The target was an AcrR family transcriptional regulator from Moryella indoligenes: MPSERFFKLAKEKQERILRAGFHEFCRVSVADASINSIIREADISRGSFYTYFEDKMDLLRHIMTKFMKQYEDSVLDFLRQSGGDIFLCARMLYGHCHREFRTEDGLRFMRNIFSDAELMQEMTQSCDAGGYNEMQRRGRAFCARVYQELDHRNYSVDEEQLMYLLPMVFTSTIRCAAIAANCPERVEEVQRNLRHELEILKYGVLRREDREVAEQ

The starting binder was a nanobody (VHH): QVQLQESGGGLVQAGGSLRLSCAASGGTISDYVMGWFRQAPGKEREFVAASLDDDDITYYADSVRGRFTISRDNAKNTVYLEMNSLKPEDTAVYYCAAGEPFFFMYRDASSYDFWGQGTQVTVSS

Co-folded model of the target and the binder:
């Protein structure tokens, strides 16, 4: 975890340090990432770096935490812009993710960080109670925020059901955006596939006549 | 290198409206995420709005949602910020910025490479 001293820095300086770290983790693998390159770009001393972070992994974990927060804020912003329509929100998220993933830095970061299964498991997913419980708590908090903004006039899903719907909608969206970014020739195919997946999630597959009778 | 010049600032009464413009030269705005930031006296620069492309992907700070609108005119190579229902707390220097923000970091000023000189907006009560 970054030190209290890091969090007391001016916000623009905190952001500059994170940007410098992000650029270095795009340039090379995490193992080869250079603190000298990071401090040079961030315009800080090596001594200052170690007053803020234990090591470069501490910086990487903080960058990933910041990305998750910005991702969540972006989803909520799209949801507000769409009047609480989670499926229109998903289309907006697709566009954003596709743009991010196809940038030079986006592709490099995906390859260096997200494609490293051991690293991702170490950082984001653990069977131990500490890591797993934090991920569940964060997911519930995010779901509660989405639920507050959802268009309840058109969507009758309750908060518990939303805990299952959100991952299905957004995982499909992000996966499709990643495929489109890595395979530009397939963009039109992937967009059609996402539209079909979202339609299935929105309407289901049971004929509406039969579905309405069964649910009575 | 992209150069950005803001205009349209000034003094306005609370409840009023202003339209800020940001003209770009030396580059094309369609190649960038375009953002508006503001800095009030004694405060750090804060995010106001961003446009990722021409029409469909825009972001707003919670404090301006529903009152401000960011837009682009690629033919004029210009970005706009239409500000309605202005409040005294909107008083700040407003900056236009262009960049390629990394992974959802369009709200962070450090993600933008090119900045305008700023235009003063003052909202009187």
């Amino acid at each position: 975890m970054p030190s209290e001293r890091f969090f007391k820095l001016a916000k623009e300086k905190q952001e500059r340090i994170l940007r410098a770290g992000f650029h270095e983790f795009c340039r090379v693998s995490v193992a080869d990432a250079s603190i000298n390159s990071i401090i040079r770009e961030a315009d800080i001393s090596r001594g200052s770096f170690y007053t803020y972070f234990e090591d470069k992994m501490d910086l990487l974990r903080h960058i990933m935490t910041k990305f998750m927060k910005q991702y969540e804020d972006s989803v909520l912003d799209f949801l507000r812009q769409s009047g609480g329509d989670i499926f229109l929100c998903a289309r907006m998220l697709y566009g954003h993710c596709h743009r991010e993933f196809r940038t030079e830095d986006g592709l490099r970061f995906m390859r260096n960080i997200f494609s490293d299964a051991e690293l991702m498991q170490e950082m984001t997913q653990s069977c131990d109670a500490g890591g797993y419980n934090e991920m569940q708590r964060r997911g519930r908090a995010f779901c509660a925020r989405v639920y507050q903004e959802l268009d309840h006039r058109n969507y009758s899903v309750d908060e518990e059901q939303l805990m299952y719907l959100l991952p299905m909608v957004f995982t499909s969206t992000i996966r499709c955006a990643a495929i489109a970014a890595n395979c530009p020739e397939r963009v039109e195919e992937v967009q059609r596939n996402l539209r079909h997946e979202l339609e299935i999630l929105k309407y289901g597959v049971l004929r509406r006549e039969d579905r309405e009778v069964a649910e009575q | 290198q992209v150069q950005l010049q803001e205009s349209g600032g000034g003094l306005v009464q609370a409840g009023g409206s202003l339209r800020l413009s940001c003209a770009a030269s030396g580059g094309t705005i369609s190649d960038y995420v375009m953002g508006w930031f503001r800095q009030a006296p004694g405060k750090e620069r804060e995010f106001v709005a961003a446009s990722l492309d021409d029409d469909d992907i825009t972001y707003y700070a919670d404090s301006v949602r529903g009152r401000f609108t960011i837009s682009r005119d690629n033919a004029k190579n210009t970005v706009y910020l239409e500000m309605n229902s202005l409040k005294p707390e909107d008083t700040a220097v407003y900056y236009c910025a262009a960049g390629e923000p990394f992974f959802f970091m369009y709200r962070d000023a450090s993600s933008y490479d090119f900045w305008g000189q700023g235009t003063q907006v003052t909202v009187s009560s």

The site was helical, with aromatic target residues (Phe22, Phe67, Phe78, His96, Phe109, Phe114) alongside charged ones (Glu12, Glu15, Arg19, Asp77, Arg99). The nanobody met it through its CDR2 and CDR3 loops and parts of its framework. Numbering is sequential along each chain, not by an antibody scheme. All structures and outcomes came from computational prediction, not from assays.

## Trial 1

Substituting binder Phe103 to Tyr was predicted to impair binding severely. This CDR3 residue had rested against target Phe67, Phe101, Gly106, Phe109 and Phe114, and the variant could not be placed reliably. The added hydroxyl was probably costly to bury in such nonpolar surroundings.

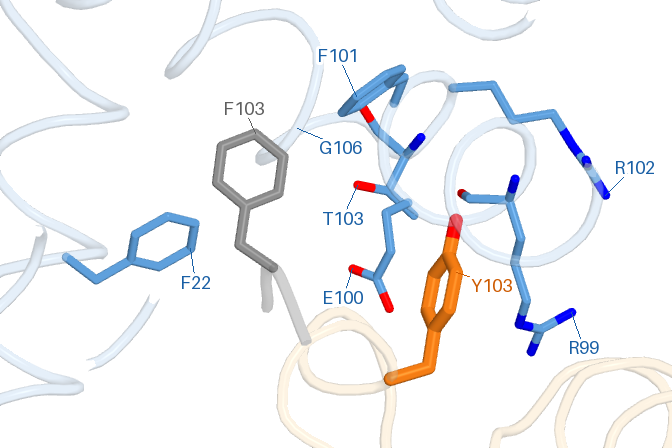
Phe103 to Tyr, overlaid on the incumbent's pose, with the old side chain gray, the new one orange and target residues, including Phe22, Phe101 and Gly106, blue. Throughout, dashed lines are the polar contacts of just the one model drawn; the discussion ignores those that don't recur across predictions.

## Trial 2

Together, binder Ile57 to Ser, Phe102 to Tyr and Phe103 to Arg were predicted to impair binding greatly. Ile57 in CDR2 had touched target Phe78, Gly95 and His96, while Phe102 in CDR3 had met target Arg19, Phe22 and Phe67. No dependable pose emerged. Each substitution made a hydrophobic contact residue more polar, so any could have contributed.

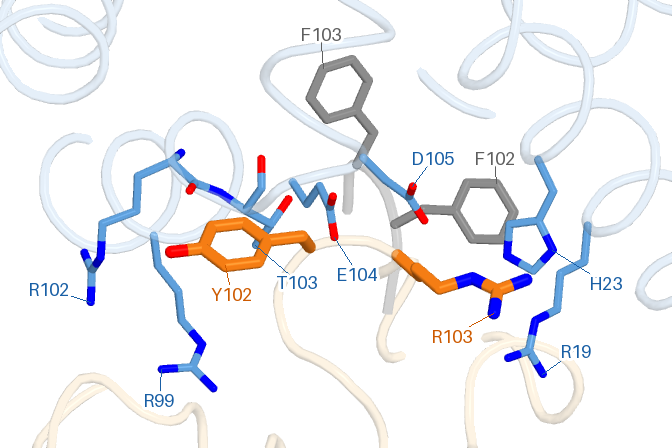
Phe102 to Tyr and Phe103 to Arg, overlaid on the incumbent's pose, near target Arg19, His23 and Arg99.

## Trial 3

A large predicted impairment followed binder Tyr32 to Gly, Phe103 to Tyr and Tyr112 to Glu. Tyr32 in CDR1 had only grazed target Arg99, and Tyr112 in CDR3 had made no persistent contact. The variant's placement was uncertain, but Tyr103, already harmful alone, could account for the loss.

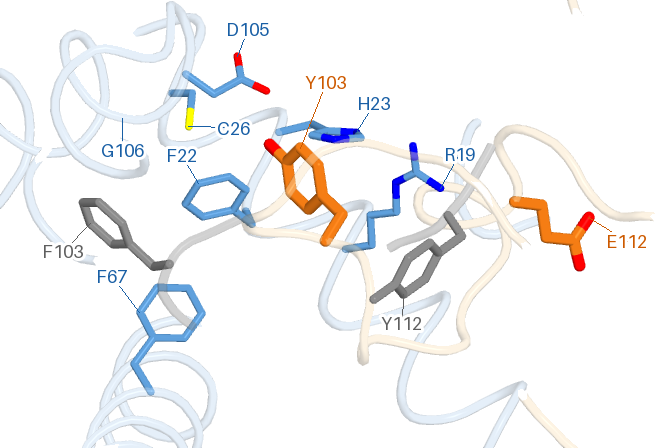
Phe103 to Tyr and Tyr112 to Glu, overlaid on the incumbent's pose, with target Arg19, Phe22 and Phe67.

## Trial 4

Binder Met105 to Phe, in CDR3, was predicted to impair binding. The methionine had lain against target Lys66 and Phe67. A rigid ring may have been too bulky there, although no reliable pose was available to show it.

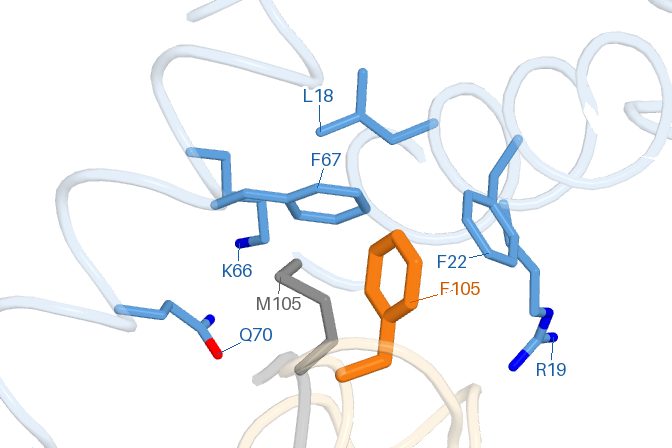
Met105 to Phe, near target Lys66, Phe67 and Gln70.

## Trial 5

Combining binder Ile57 to Val, Phe103 to Leu and Phe104 to Leu was predicted to impair binding sharply. Phe104 in CDR3 had contacted target Gln70, Tyr71 and His96. All three positions stayed hydrophobic, yet the complex became poorly defined, suggesting that size or aromatic shape mattered at one or more.

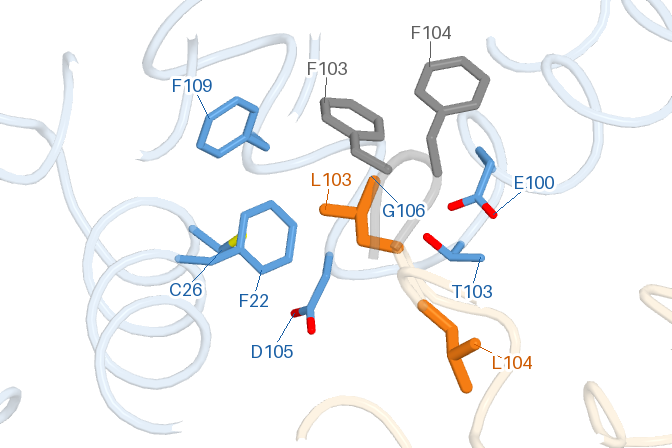
Phe103 to Leu and Phe104 to Leu, overlaid on the incumbent's pose, with target Phe22, Glu100 and Phe109.

## Trial 6

Binder Ala109 to Glu left predicted binding essentially unchanged. This CDR3 position lost a backbone hydrogen bond to target Glu15 and brought negative charge near target Glu12, while binder Ile57 lost contact with target Gly95. The contacts did not explain this tolerance. The starting design remained the incumbent, the best so far.

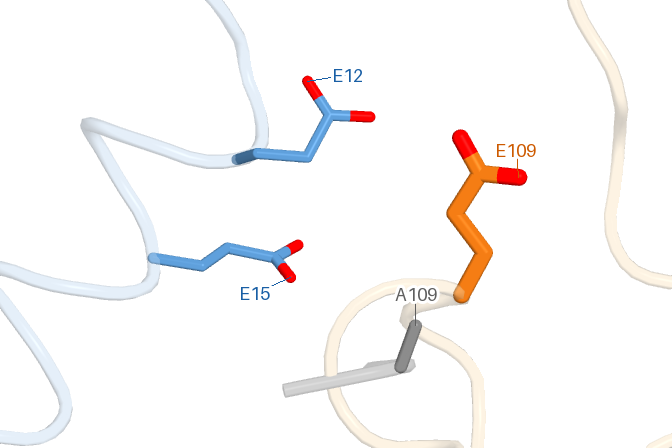
Ala109 to Glu, beside target Glu12 and Glu15.

## Trial 7

Binder Tyr59 to Arg, Tyr106 to Ser and Tyr112 to Phe were predicted to impair binding severely. Tyr59 in CDR2 had touched target Phe78 and hydrogen-bonded to His96. Tyr106 in CDR3 had leaned on the same histidine and hydrogen-bonded to target Ser74. The variant had no trustworthy pose, possibly because both rings around that histidine were gone.

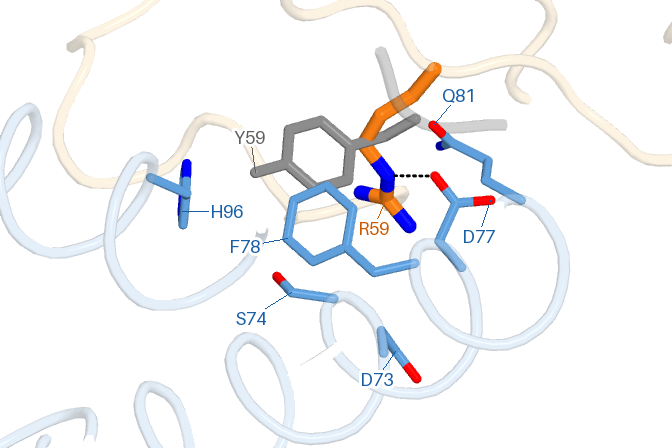
Tyr59 to Arg, near target Asp77, Phe78 and His96.

## Trial 8

Binder Asp108 to Asn, Ala109 to Lys and Ser110 to Tyr, all in CDR3, were predicted to improve binding. Asp108 had sat close to the like charge of target Glu15. Asn108 hydrogen-bonded to it instead, giving up a salt bridge to target Lys66 and a hydrogen bond to Gln70. Tyr110 extended the serine's packing from target Glu15 to Lys11 and Glu12, whereas Lys109 found no lasting partner.

Relieved repulsion and broader packing plausibly outweighed the costs, which included binder Glu100 approaching target Asp105. This variant became the incumbent.

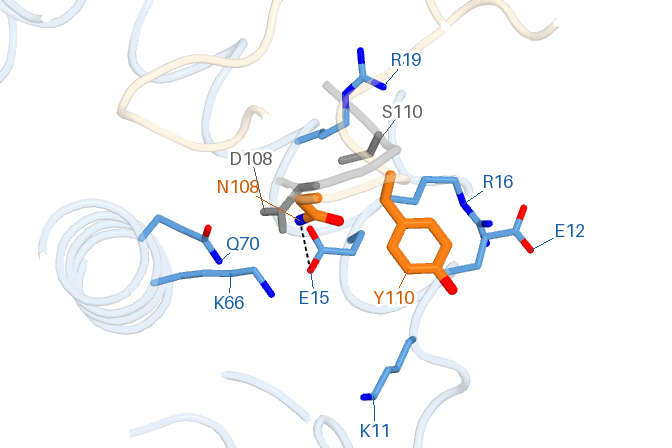
Ser110 to Tyr and Asp108 to Asn, with target Lys11, Glu12, Glu15 and Lys66.

## Trial 9

Binder Phe102 to Val, Met105 to Ser and Arg107 to Lys were predicted to improve binding greatly. Val102 kept contact with target Phe22 and Phe67 but released Glu100, Gly106 and Phe109. Ser105 only brushed target Gln70, where methionine had pressed against Phe67 and Gln70. Lys107 preserved the salt bridge to target Asp77.

Binder Phe103 gained a backbone hydrogen bond to target Gln70, so smaller neighbours may have let CDR3 settle better. The substitutions were not tested separately, and all were carried forward.

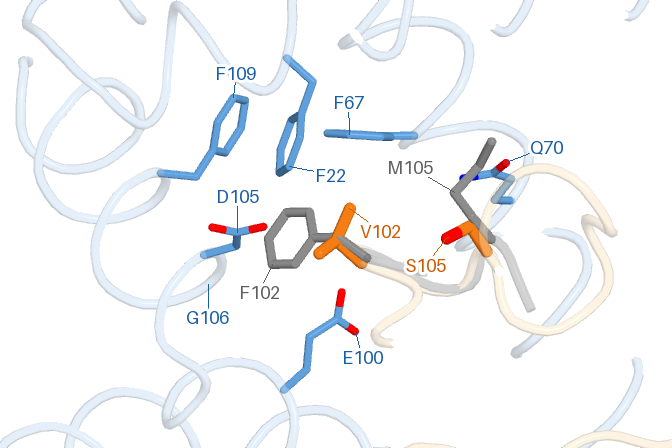
Phe102 to Val and Met105 to Ser, near target Phe22, Phe67 and Gln70.

## Trial 10

On its own, binder Leu52 to Tyr in CDR2 was predicted to improve binding. In the incumbent, the leucine had contacted only target Arg99. The tyrosine reached His96 as well, and binder Ile57 gained contact with Arg99. A broad aromatic ring probably suited the flat histidine and arginine side chains. Tyr52 was retained.

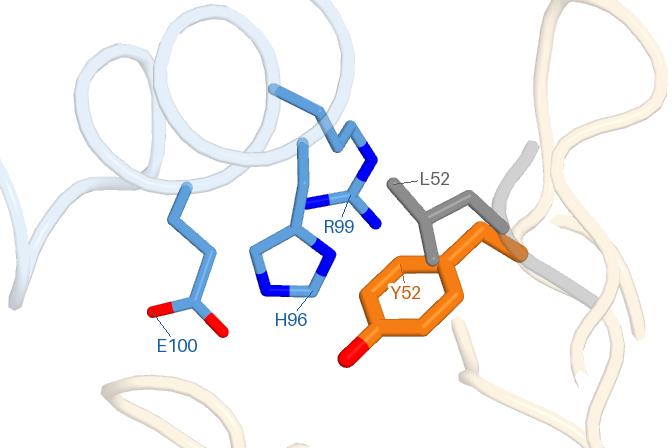
Leu52 to Tyr, beside target His96, Arg99 and Glu100.

## Trial 11

With binder Val102 to Phe, Phe103 to Leu and Tyr110 to Ser, predicted binding was greatly impaired. Phe102 exchanged target Phe67 for Glu100, Gly106 and Phe109. Leu103 kept its backbone hydrogen bonds but no longer reached target Phe114, and Ser110 lost target Lys11 and Glu12. The salt bridge from binder Asp113 to target Arg19 also disappeared. Reduced packing at 103 and 110 may have contributed, as may renewed bulk at 102.

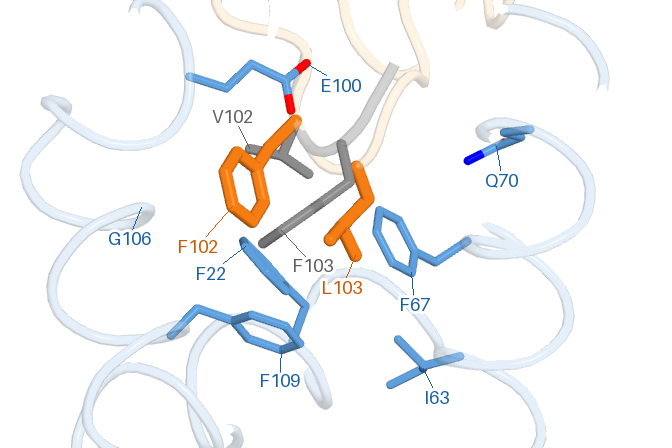
Phe103 to Leu and Val102 to Phe, among target Phe22, Phe67 and Phe109.

## Trial 12

Binder Asp53 to Gly, Phe103 to Trp and Ser105 to Thr were jointly predicted to impair binding severely. Asp53 in CDR2 had formed a salt bridge with target Arg99, which glycine could not supply. Tryptophan may have overfilled the space among the target's phenylalanines, and threonine added a branch at a marginal contact. Without a reliable pose, these effects remained conjectural.

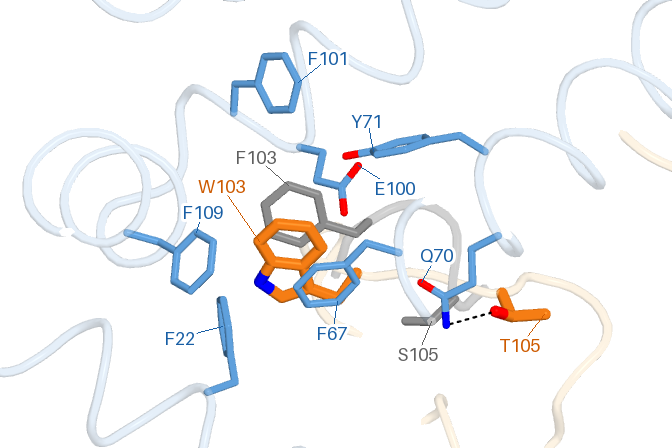
Phe103 to Trp and Ser105 to Thr, near target Phe22, Phe67 and Gln70.

## Trial 13

The combination of binder Val33 to Leu, Tyr52 to Arg and Phe104 to Ile was predicted to impair binding sharply. Val33 in CDR1 had scarcely reached target Arg99, but Phe104 had been nestled among target Gln70, Tyr71, Ser74, Phe78, Leu93, His96 and Cys97. The new pose was uncertain. Isoleucine may have filled that pocket poorly, and Arg52 may have repelled target Arg99.

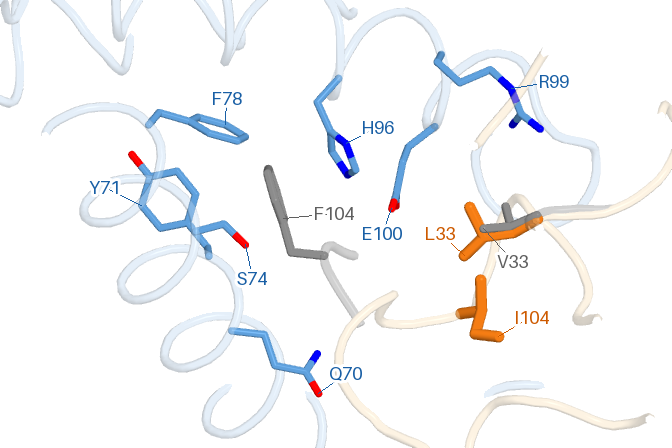
Phe104 to Ile and Val33 to Leu, overlaid on the incumbent's pose, with target Tyr71, His96 and Arg99.

## Trial 14

Predicted binding was severely impaired by binder Tyr52 to Arg, Phe103 to Leu and Tyr106 to Phe. These removed the ring against target His96 and Arg99, the ring reaching target Phe114, and the hydroxyl that likely bonded to target Ser74. The variant could not be positioned with confidence, and no single cause was isolated.

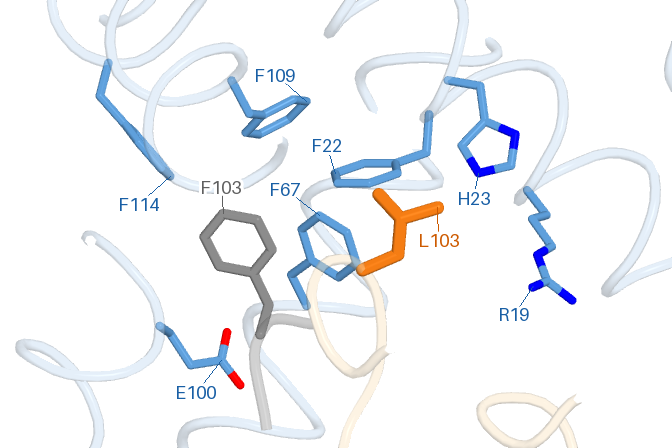
Phe103 to Leu, overlaid on the incumbent's pose, among target Phe22, Phe67, Phe109 and Phe114.

## The best design and the target's preferences

The design from trial 10 was best overall, with predicted binding far better than at the start: QVQLQESGGGLVQAGGSLRLSCAASGGTISDYVMGWFRQAPGKEREFVAASYDDDDITYYADSVRGRFTISRDNAKNTVYLEMNSLKPEDTAVYYCAAGEPVFFSYKNKYSYDFWGQGTQVTVSS

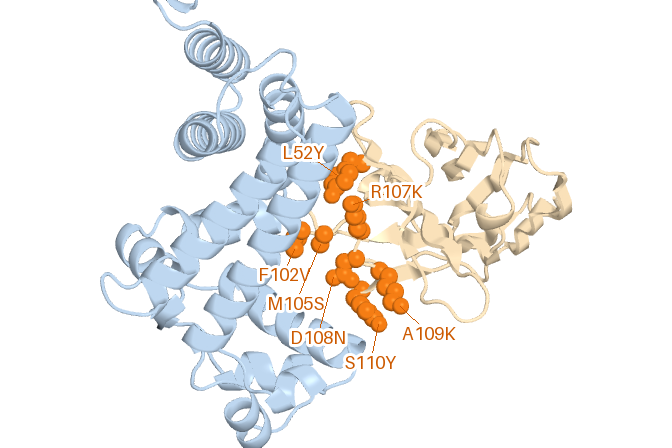
The whole final complex, with the target pale blue, the binder pale orange and side chains differing from the start as orange spheres.

This binder carried Leu52 to Tyr, Phe102 to Val, Met105 to Ser, Arg107 to Lys, Asp108 to Asn, Ala109 to Lys and Ser110 to Tyr.

The predictions favored an aromatic CDR3 core, with binder Phe103 in the target's phenylalanine cluster and Phe104 near target Tyr71 and His96, flanked by smaller residues at 102 and 105. They also favored binder tyrosines at 52, 59 and 106 around target His96, and a neutral amide at 108 with tyrosine at 110 beside target Glu15. Binder Asp53, Asp62, Lys107 and Asp113 complemented the charges of target Arg99, Arg80, Asp77 and Arg19, respectively.

Single substitutions supported tyrosine at binder position 52 and argued against tyrosine at 103 or phenylalanine at 105. Less directly, combined substitutions argued against other replacements of Phe103, aliphatic residues at 104, and arginine at 52 or 59.